# Meeting an Exposed Phenylalanine: A Minibinder on a DUF4397 Domain

A phenylalanine in a surface loop is the most distinctive feature of this site: a large aromatic ring with an arginine close by in sequence. Around it lie a greasy patch, a group of acidic residues and a glycine-rich loop. The target is a DUF4397 domain-containing protein from Armatimonadota, and the binder is a 70-residue minibinder.

Everything below is computed: a structure prediction model, not a laboratory assay, supplies the structures and decides how each variant fares.

Target sequence: MKMNFWWKAGLCVFLAASLTACGGGGGGGRTASKPRIRFVNASPDSTALTYSIDGSVEASAIPYLGLSDKFKDKDPDSYDLSVREDAGSEDLDAVVGSFSNEKEYLITTVGLEAYGAEPVKRARIVSPEIDLTVPNGTKSRIYVLHGFLRATGFDTPNIDLRNPGDNPQYKVENIDFGSIGTLTIDASTQTFVARRTGTESVYATQTFTFDAGGIYLAIVGGIEGGSAPLDPKITFIKIN

Starting binder sequence: SIIERFQEIMEQRDLPKRELIKLFFRLVQEAEEELEEELEEDGDEEDREEERREFEEAFREIFREVQELN

This is the structural model for those sequences.
């Protein structure tokens, strides 16, 4: 069942359009801000990706560990989302996504094409919700996407992103595959490790300088035991 | 069965690395399905977990070797 939220968003759009017709100057101020979306390729064995919404291409040429250009407004609604390789003729995945006012979404492909129809590890769309509200002027916000895969095994272990050592200043723990965690730090240069939750097994380390007021996506990606470009790595990307 | 899977990869070692990686994961998935079917016939949970670990170690070594081909 769709949330009643869609009816409210639809009504707001109608009222905003009426105000615009009446004078052109009254728009936007009291209506809820539209959802914003952006596309991400975190599928290690995929080439450049094309995303479609309701059968129409929205973004293309998105390489592994890449994003579409900018967040774009979308009316609040439920949409048919699909993804294929630029050169492919068949969808890797197709799902229904619902976008709500005042929210932002990272429409992301995770997993491997090689896993075919396997429900968790296959190439598939996830759409984690984020918040682009600028953090406090001395802080940075990091959204940590778990896109990391084991070479073998029947599970997708959870990961942590944290400072190294026994007593980390910053950490976000127990992130499920295909999900995000959120971390807020003082703007600074930090070194982070990605670890299997509950162990000292470090998959990747990365040093990065985070700007005050910045919002970042951290893609923890690659394949355990992989070599470049499939090696385990943490990729930080400023998204605001 | 592990030896046969590795030989299949070696017969196609001229493929680009991306295609070898796809082949590896396809073969792993097939081998995992076969292993789980065999383990369902065996009632000892401790032995099943040991066989899963041995399977994972063997295929992890194959993955490392496949990546070294190119």
């Amino acid at each position: 069942m769709k949330m009643n939220f869609w009816w409210k968003a639809g009504l707001c759009v109608f009222l905003a359009a009426s105000l615009t017709a009446c004078g052109g100057g009254g728009g936007g101020g009291r209506t809820a801000s539209k959802p914003r979306i952006r596309f991400v390729n975190a599928s290690p064995d995929s080439t450049a990706l094309t995303y479609s919404i309701d059968g129409s291409v929205e973004a293309s040429a998105i390489p592994y560990l890449g994003l579409s250009d900018k967040f774009k407004d979308k009316d609040p609604d439920s949409y048919d989302l699909s993804v294929r390789e630029d050169a492919g003729s068949e969808d890797l995945d197709a799902v229904v996504g619902s976008f709500s006012n005042e929210k932002e979404y990272l429409i992301t492909t995770v997993g491997l094409e090689a896993y075919g129809a396997e429900p968790v590890k296959r190439a598939r769309i996830v759409s984690p919700e984020i918040d682009l509200t600028v953090p406090n002027g001395t802080k940075s916000r990091i959204y940590v996407l778990h896109g990391f895969l084991r070479a073998t095994g029947f599970d997708t272990p959870n990961i942590d992103l944290r400072n190294p050592g026994d007593n980390p200043q910053y950490k976000v723990e127990n992130i499920d595959f295909g999900s995000i965690g959120t971390l807020t730090i003082d703007a600074s240069t930090q070194t982070f490790v990605a670890r299997r939750t509950g162990t000292e097994s470090v998959y990747a380390t990365q040093t990065f300088t985070f700007d005050a007021g910045g919002i970042y996506l951290a893609i923890v990606g690659g394949i355990e035991g992989g070599s470049a470009p499939l090696d385990p790595k943490i990729t930080f990307i400023k998204i605001n | 069965s592990i030896i046969e899977r590795f030989q299949e990869i070696m017969e196609q070692r001229d493929l680009p690395k991306r295609e070898l990686i796809k082949l590896f994961f396809r073969l792993v998935q097939e081998a995992e399905e076969e292993l789980e079917e065999e383990l369902e016939e065996d009632g000892d949970e401790e032995d099943r977990e040991e066989e899963r670990r041995e399977f994972e170690e063997a295929f992890r070594e194959i993955f490392r070797e496949v990546q070294e081909l190119n």

The phenylalanine is the target's Phe154, and the nearby arginine is Arg150. Leu112, Ala151 and Ile223 contribute to the greasy patch, while Asp45, Glu85 and Glu113 supply negative charge. The binder meets them with its second and third helices. Each variant is compared with the reference, meaning the best design so far.

## 1. Positions 7, 59 and 67

The first variant combines three substitutions: glutamine 7 to arginine, phenylalanine 59 to methionine, and glutamine 67 to methionine. In the reference, Gln7 on helix 1 has no lasting target contact. On helix 3, Phe59 rests against Thr152, while Gln67 hydrogen-bonds to Ser227 and to the backbone of Gly225 and Ser227.

In this variant, recognition of the target is predicted to be poorer than in the reference, which stays in place. The model does not place the new side chains reliably, so their contacts cannot be read. One plausible factor is that methionine cannot replace the hydrogen bonds of Gln67.

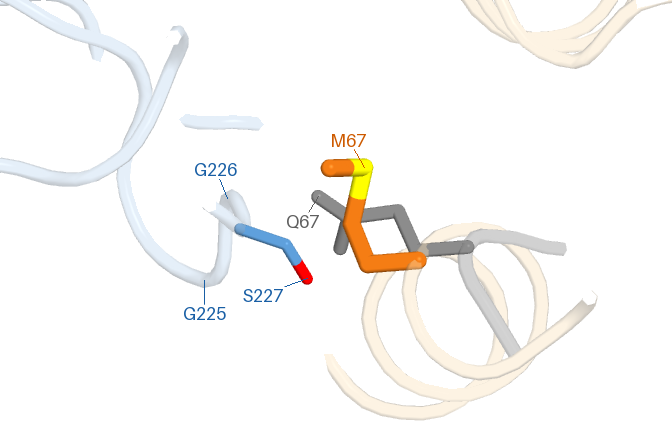
Glutamine 67 to methionine, with the old side chain in gray, the new one in orange and target residues Gly225, Gly226 and Ser227 in blue. In every panel, a dashed line is a polar contact in that particular model; the description keeps to bonds found in a majority of the models.

## 2. Positions 22, 24 and 33

Here lysine 22 becomes arginine, phenylalanine 24 becomes tyrosine, and glutamate 33 becomes tyrosine, all on helix 2. Lys22 forms a salt bridge with Glu113 and touches Ala114. Phe24 makes only slight contact with Ala151 and Thr152, and Glu33 has no steady partner.

This variant is likely to bind the target far more avidly than the reference, by prediction, and becomes the new reference. Arg22 now forms salt bridges with Asp45, Glu85 and Glu113, and Tyr24 hydrogen-bonds to the backbone of Ala151. Tyr33 still lacks a steady contact. Arginine's positive charge and extra hydrogen-bonding capacity probably suit this acidic corner, though the three substitutions are not separated.

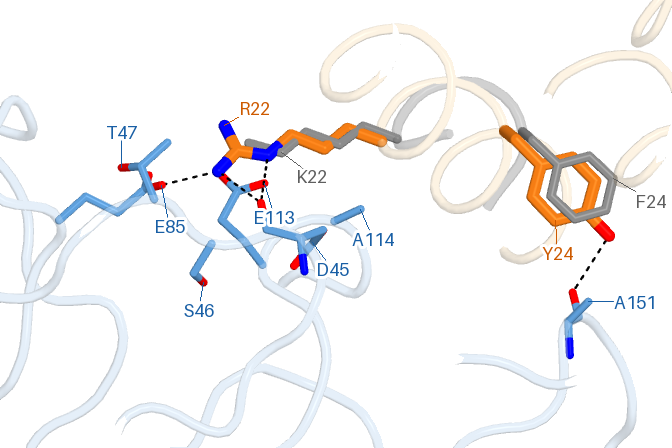
Lysine 22 to arginine and phenylalanine 24 to tyrosine, near target residues Asp45, Glu85, Glu113 and Ala151.

## 3. Positions 24, 25 and 26

Three neighbors change together: tyrosine 24 to phenylalanine, phenylalanine 25 to isoleucine, and arginine 26 to tyrosine. Tyr24 holds the backbone of Ala151, Phe25 covers Leu112, Tyr115, Ala151 and Ile223, and Arg26 pairs with Glu113.

For this binder, the combination is predicted to hinder binding severely, so the reference is unchanged. The new side chains have no dependable placement. A likely contributor is the loss of positive charge opposite Glu113, since tyrosine cannot form Arg26's salt bridge.

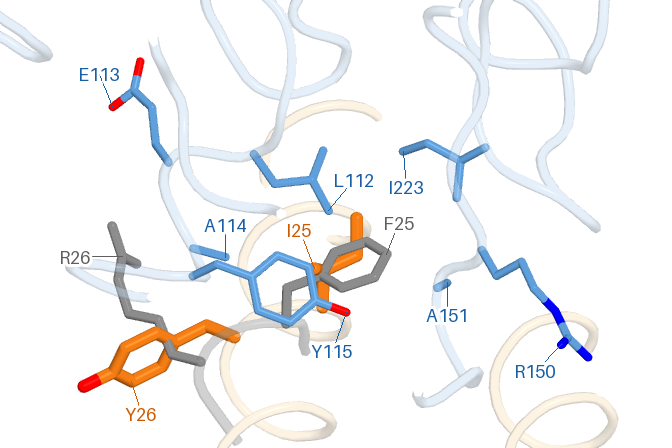
Phenylalanine 25 to isoleucine and arginine 26 to tyrosine, near target residues Leu112, Glu113, Tyr115 and Ile223.

## 4. Positions 28 and 29

Next, valine 28 becomes histidine and glutamine 29 becomes glutamate. Val28 makes only glancing contact with Tyr115, Ala151 and Thr152, while Gln29 lies against Tyr115.

Here's the takeaway for this pair: predicted binding improves plainly, and both substitutions are carried forward. His28 gains hydrogen bonds to Tyr115 and Thr152. Glu29 stays against Tyr115 and adds hydrogen bonds to the backbone of Gly116, Ala117 and Glu118. Replacing a greasy side chain with a polar one probably helps at position 28, where hydrogen-bonding partners are within reach.

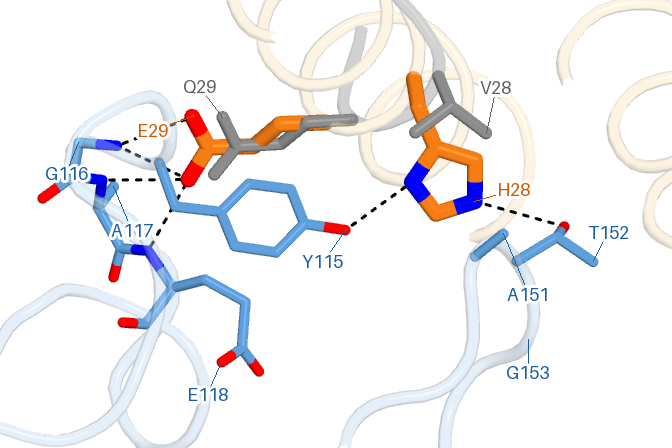
Valine 28 to histidine and glutamine 29 to glutamate, near target residues Tyr115, Gly116, Ala117, Glu118 and Thr152.

## 5. Positions 24, 29 and 60

This variant carries tyrosine 24 to tryptophan, glutamate 29 to lysine, and arginine 60 to tryptophan. Tyr24 and Glu29 both hydrogen-bond to target backbone, at Ala151 and at residues 116 to 118 respectively. Arg60 touches Thr152 but sits near Arg150, which has the same charge.

In this binder, the three together are predicted to reduce binding sharply, and the reference stands. No trustworthy position emerges for the new side chains. Lysine reverses the charge at position 29, which may cost the contacts Glu29 had made, but the two bulky tryptophans could matter as much.

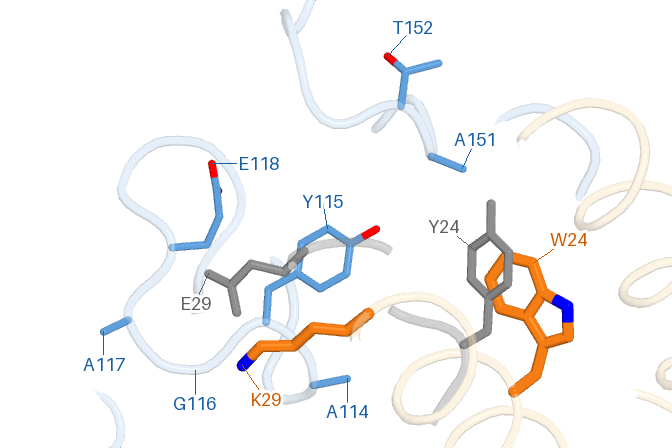
Tyrosine 24 to tryptophan and glutamate 29 to lysine, near target residues Tyr115, Gly116, Ala117, Glu118 and Ala151.

## 6. Positions 32, 52 and 55

Attention turns to Phe154 with glutamate 32 to asparagine, arginine 52 to methionine, and phenylalanine 55 to isoleucine. All three original side chains touch that ring.

Status of this variant: predicted affinity is about the same as the reference's, so the reference is kept. Asn32 still meets Phe154, whereas Met52 and Ile55 have no steady contact. His28 now reaches the ring as well. Phe154 touches several binder residues, which may be why losing some of these contacts costs little.

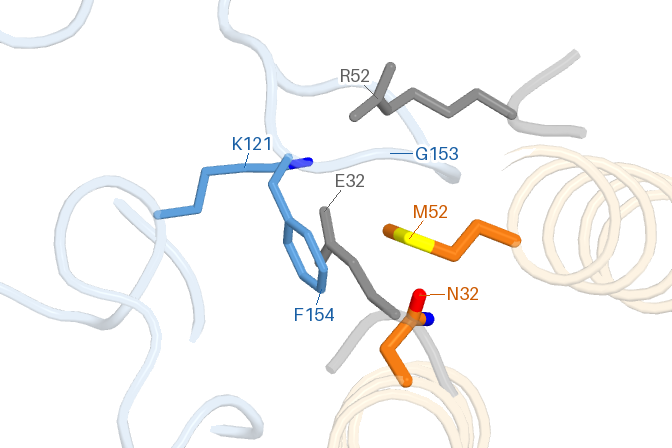
Glutamate 32 to asparagine and arginine 52 to methionine, near target residues Gly153 and Phe154.

## 7. Positions 25, 28 and 67

The substitutions are phenylalanine 25 to valine, histidine 28 to isoleucine, and glutamine 67 to serine. Phe25 covers the greasy patch, His28 hydrogen-bonds to Tyr115 and Thr152, and Gln67 hydrogen-bonds to Ser227.

In this variant, recognition of the target is predicted to be much poorer than in the reference, which remains. The binder shifts on the target. Val25 touches only Ala114 and Tyr115, Ile28 keeps Thr152 without the hydrogen bonds, and Ser67 retains its contacts. Valine is smaller than phenylalanine and probably covers too little of the greasy patch.

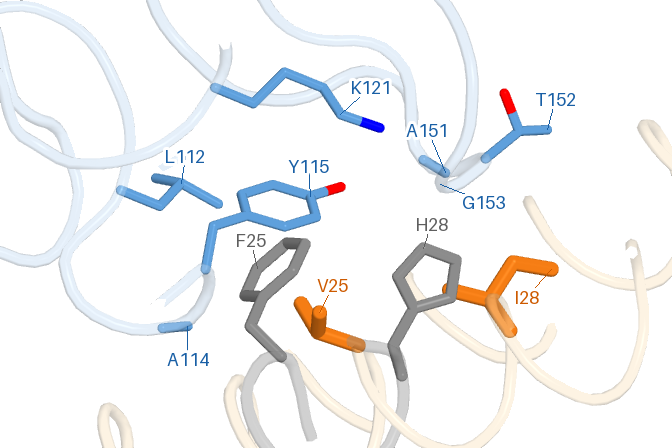
Phenylalanine 25 to valine and histidine 28 to isoleucine, near target residues Leu112, Tyr115, Ala151 and Thr152.

## 8. Positions 22 and 50

Arginine 22 becomes lysine, and glutamate 50 becomes arginine. Arg22 forms salt bridges with Glu85 and Glu113 and hydrogen-bonds to the backbone of Asp45. Glu50, on helix 3, touches nothing steadily.

This variant is likely to bind the target less avidly than the reference, by prediction, and is not carried forward. Lys22 keeps Glu113 but loses both the Glu85 salt bridge and the Asp45 hydrogen bond; Arg50 makes no steady contact. Lysine is also positive but has less hydrogen-bonding capacity, a plausible reason for the decline.

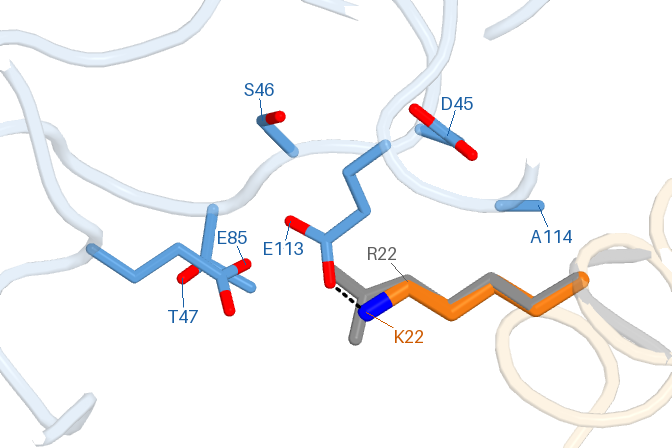
Arginine 22 to lysine, near target residues Asp45, Glu85, Glu113 and Ala114.

## 9. Positions 56 and 63

On helix 3, glutamate 56 becomes glutamine and phenylalanine 63 becomes valine. Glu56 forms a salt bridge with Arg150, and Phe63 covers Ala151, Ile223, Gly225 and Gly226.

For this binder, the pair is predicted to hinder binding strongly, leaving the reference as it was. The new contacts cannot be read with confidence. The smaller valine probably leaves part of Phe63's greasy surface uncovered, although the change at position 56 is not ruled out.

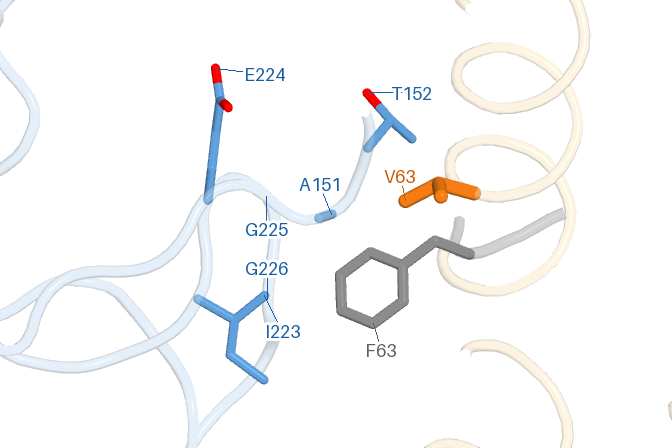
Phenylalanine 63 to valine, near target residues Ala151, Ile223, Gly225 and Gly226.

## 10. Positions 24 and 67

Now tyrosine 24 becomes arginine and glutamine 67 becomes phenylalanine. Tyr24 hydrogen-bonds to the backbone of Ala151, and Gln67 to both the side chain and backbone of Ser227.

Here's the takeaway for this pair: predicted binding deteriorates greatly, and the reference holds. Neither new side chain is placed convincingly. Phenylalanine's side chain cannot hydrogen-bond to Ser227 as glutamine does, which may explain part of the loss.

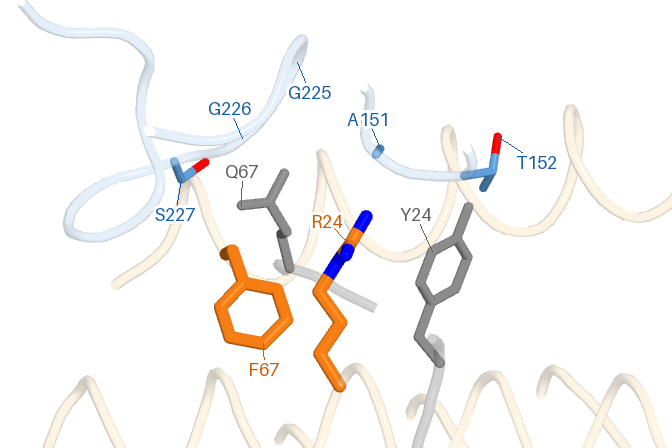
Tyrosine 24 to arginine and glutamine 67 to phenylalanine, near target residues Ala151, Gly226 and Ser227.

## 11. Positions 5, 24 and 56

The trio is arginine 5 to glutamate, tyrosine 24 to phenylalanine, and glutamate 56 to aspartate. Arg5 has no steady target contact, Tyr24 holds the Ala151 backbone, and Glu56 pairs with Arg150.

In this binder, these substitutions are predicted to reduce binding markedly, so none is retained. Phe24 only grazes Ala151, Asp56 only grazes Thr152, and Glu5 remains without a contact. Phenylalanine lacks tyrosine's hydroxyl group, so the lost hydrogen bond is a reasonable suspect, but not an isolated one.

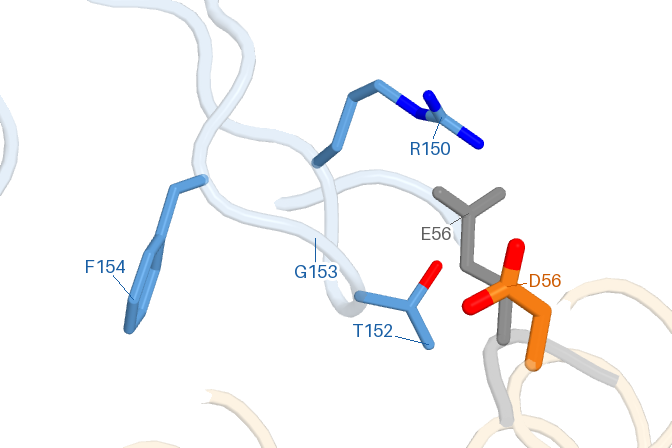
Glutamate 56 to aspartate, near target residues Arg150, Thr152 and Gly153.

## 12. Positions 22, 29 and 36

Three helix 2 residues change: arginine 22 to asparagine, glutamate 29 to arginine, and glutamate 36 to asparagine. Arg22 serves the acidic corner, Glu29 hydrogen-bonds to backbone at residues 116 to 118, and Glu36 lies against Phe154.

Status of this variant: predicted affinity is diminished versus the reference, which is retained. Asn22 keeps only a hydrogen bond to Asp45, Arg29 touches just Tyr115, and Asn36 stays on Phe154. Neutral asparagine cannot form salt bridges with Glu85 and Glu113, which probably contributes.

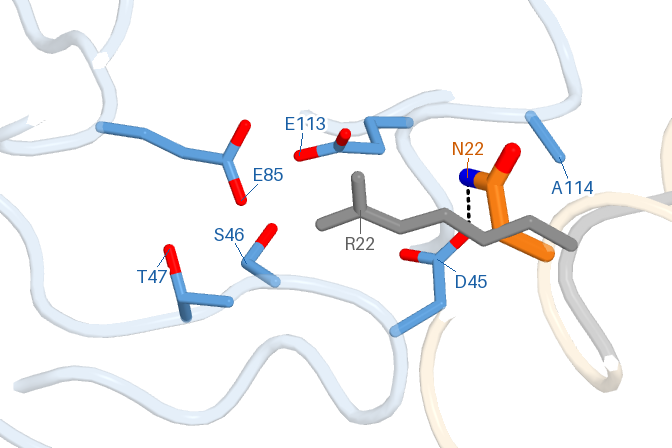
Arginine 22 to asparagine, near target residues Asp45, Glu85 and Glu113.

## 13. Positions 22, 29 and 32

This time arginine 22 becomes proline, glutamate 29 becomes aspartate, and glutamate 32 becomes alanine. The first two originals have the roles just described, and Glu32 lies against Phe154.

In this variant, recognition of the target is predicted to be far poorer than in the reference, which does not change. Pro22 touches only Ala114, Asp29 barely reaches Tyr115, and Ala32 keeps Phe154. Arg26 also loses its salt bridge with Glu113. Uncharged proline cannot answer the acidic residues, a likely part of the cost.

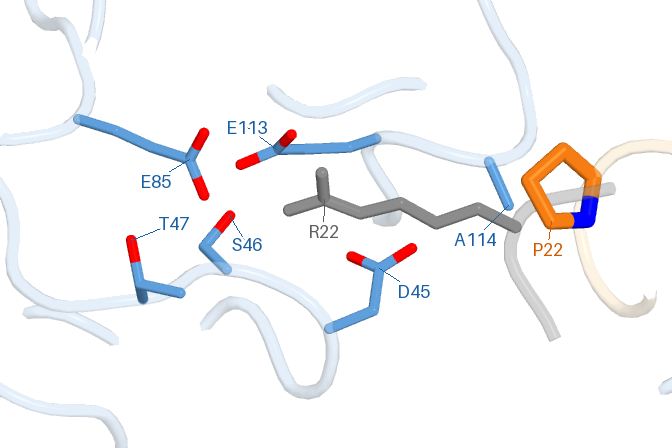
Arginine 22 to proline, near target residues Asp45, Glu85, Glu113 and Ala114.

## 14. Positions 55 and 68

Phenylalanine 55 becomes glutamine, and glutamate 68 becomes glutamine. Phe55 touches Phe154; Glu68, in a loop, has no steady contact.

This variant is likely to bind the target about as well as the reference, by prediction, and the reference is kept. Neither new glutamine makes a steady contact, while His28 now touches Gly153 and Phe154. That new contact may offset the loss of Phe55's aromatic surface.

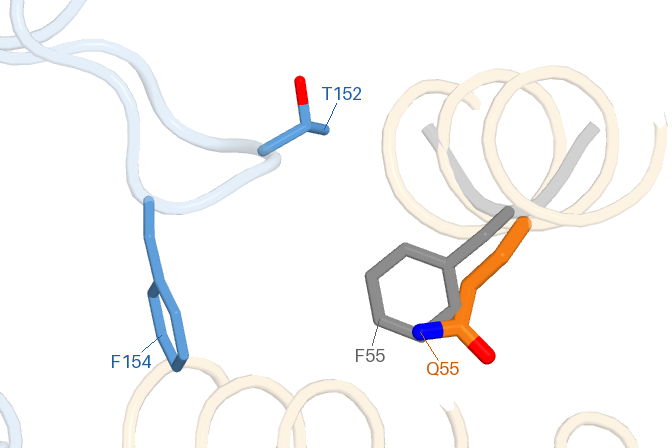
Phenylalanine 55 to glutamine, near target residues Thr152 and Phe154.

## 15. Positions 18, 56 and 60

Arginine 18 becomes leucine, glutamate 56 becomes aspartate, and arginine 60 becomes leucine. Arg18 touches Thr47, Glu56 pairs with Arg150, and Arg60 rests against Thr152 near the like-charged Arg150.

For this binder, the trio is predicted to help binding plainly, and it becomes the new reference. Leu18 touches Asp45, Asp56 exchanges the Arg150 salt bridge for a hydrogen bond to Thr152, and Leu60 keeps its Thr152 contact. Removing a positive charge near Arg150 probably helps, though the individual contributions remain unknown.

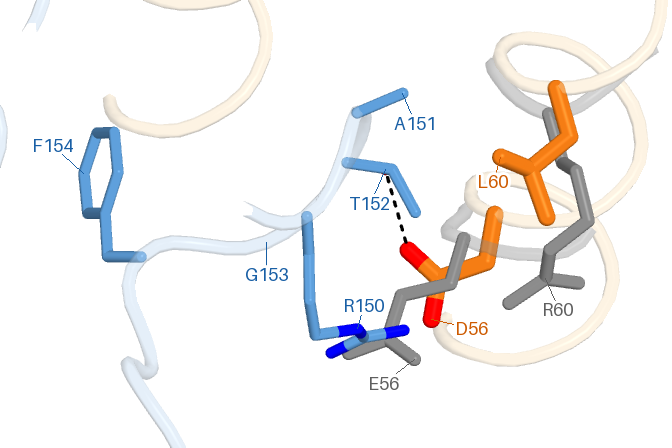
Glutamate 56 to aspartate and arginine 60 to leucine, near target residues Arg150, Thr152 and Gly153.

## 16. Positions 18, 63 and 67

Leucine 18 becomes asparagine, phenylalanine 63 becomes lysine, and glutamine 67 becomes glycine. Leu18 touches Asp45, Phe63 covers Ala151 and Ile223, and Gln67 hydrogen-bonds to Ser227 and the backbone of Gly225.

Here's the takeaway for this trio: predicted binding deteriorates severely, and the reference survives. The new side chains have no reliable placement. Putting a charged lysine where Phe63 met a greasy surface is a probable cause, while glycine also removes Gln67's side-chain hydrogen bonds.

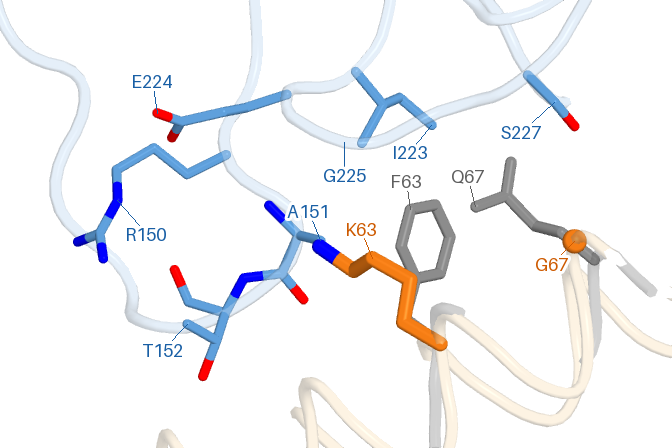
Phenylalanine 63 to lysine and glutamine 67 to glycine, with the variant laid onto the earlier design's pose near target residues Ala151, Ile223, Gly225 and Ser227.

## The overall best

The best design is the variant from section 15, predicted to bind far better than the start. It differs at eight positions: Leu18, Arg22, Tyr24, His28, Glu29, Tyr33, Asp56 and Leu60. In its final model, Tyr33 touches Phe154 and hydrogen-bonds to the backbone of Glu118.

Final binder sequence: SIIERFQEIMEQRDLPKLELIRLYFRLHEEAEYELEEELEEDGDEEDREEERREFDEAFLEIFREVQELN

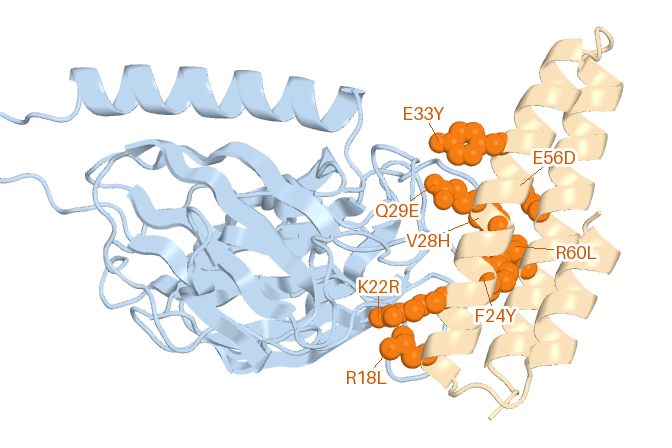
The whole final complex, with the target in pale blue, the binder in pale orange and side chains that differ from the start as orange spheres.

## What this target wants from a binder

The predictions favor large aromatic side chains at positions 25 and 63, over the greasy patch around Ala151 and Ile223. Smaller replacements at either position, or a lysine at 63, appear only in variants that fare far worse, always alongside other changes.

Position 22 favors arginine, facing Asp45, Glu85 and Glu113; lysine, asparagine and proline all appear in weaker variants. Arg26 adds positive charge near Glu113. Tyrosine at 24, histidine at 28, glutamate at 29 and glutamine at 67 supply hydrogen bonds, and every later replacement tried at these positions belongs to a losing combination.

The surface around Phe154 is more forgiving: changes at 52 and 55 are tolerated in the variants that tested them. Near Arg150, the predictions favor leucine over arginine at 60, while tryptophan there appears in a losing combination. Aspartate at 56 remains ambiguous, since it appears in both a strongly losing variant and the winning one.

What to avoid, then, is shrinking the aromatics, neutralizing the positive charge at 22, or trading away polar groups that reach the target's backbone. Because most substitutions were tested together, these are predicted preferences, not proven rules.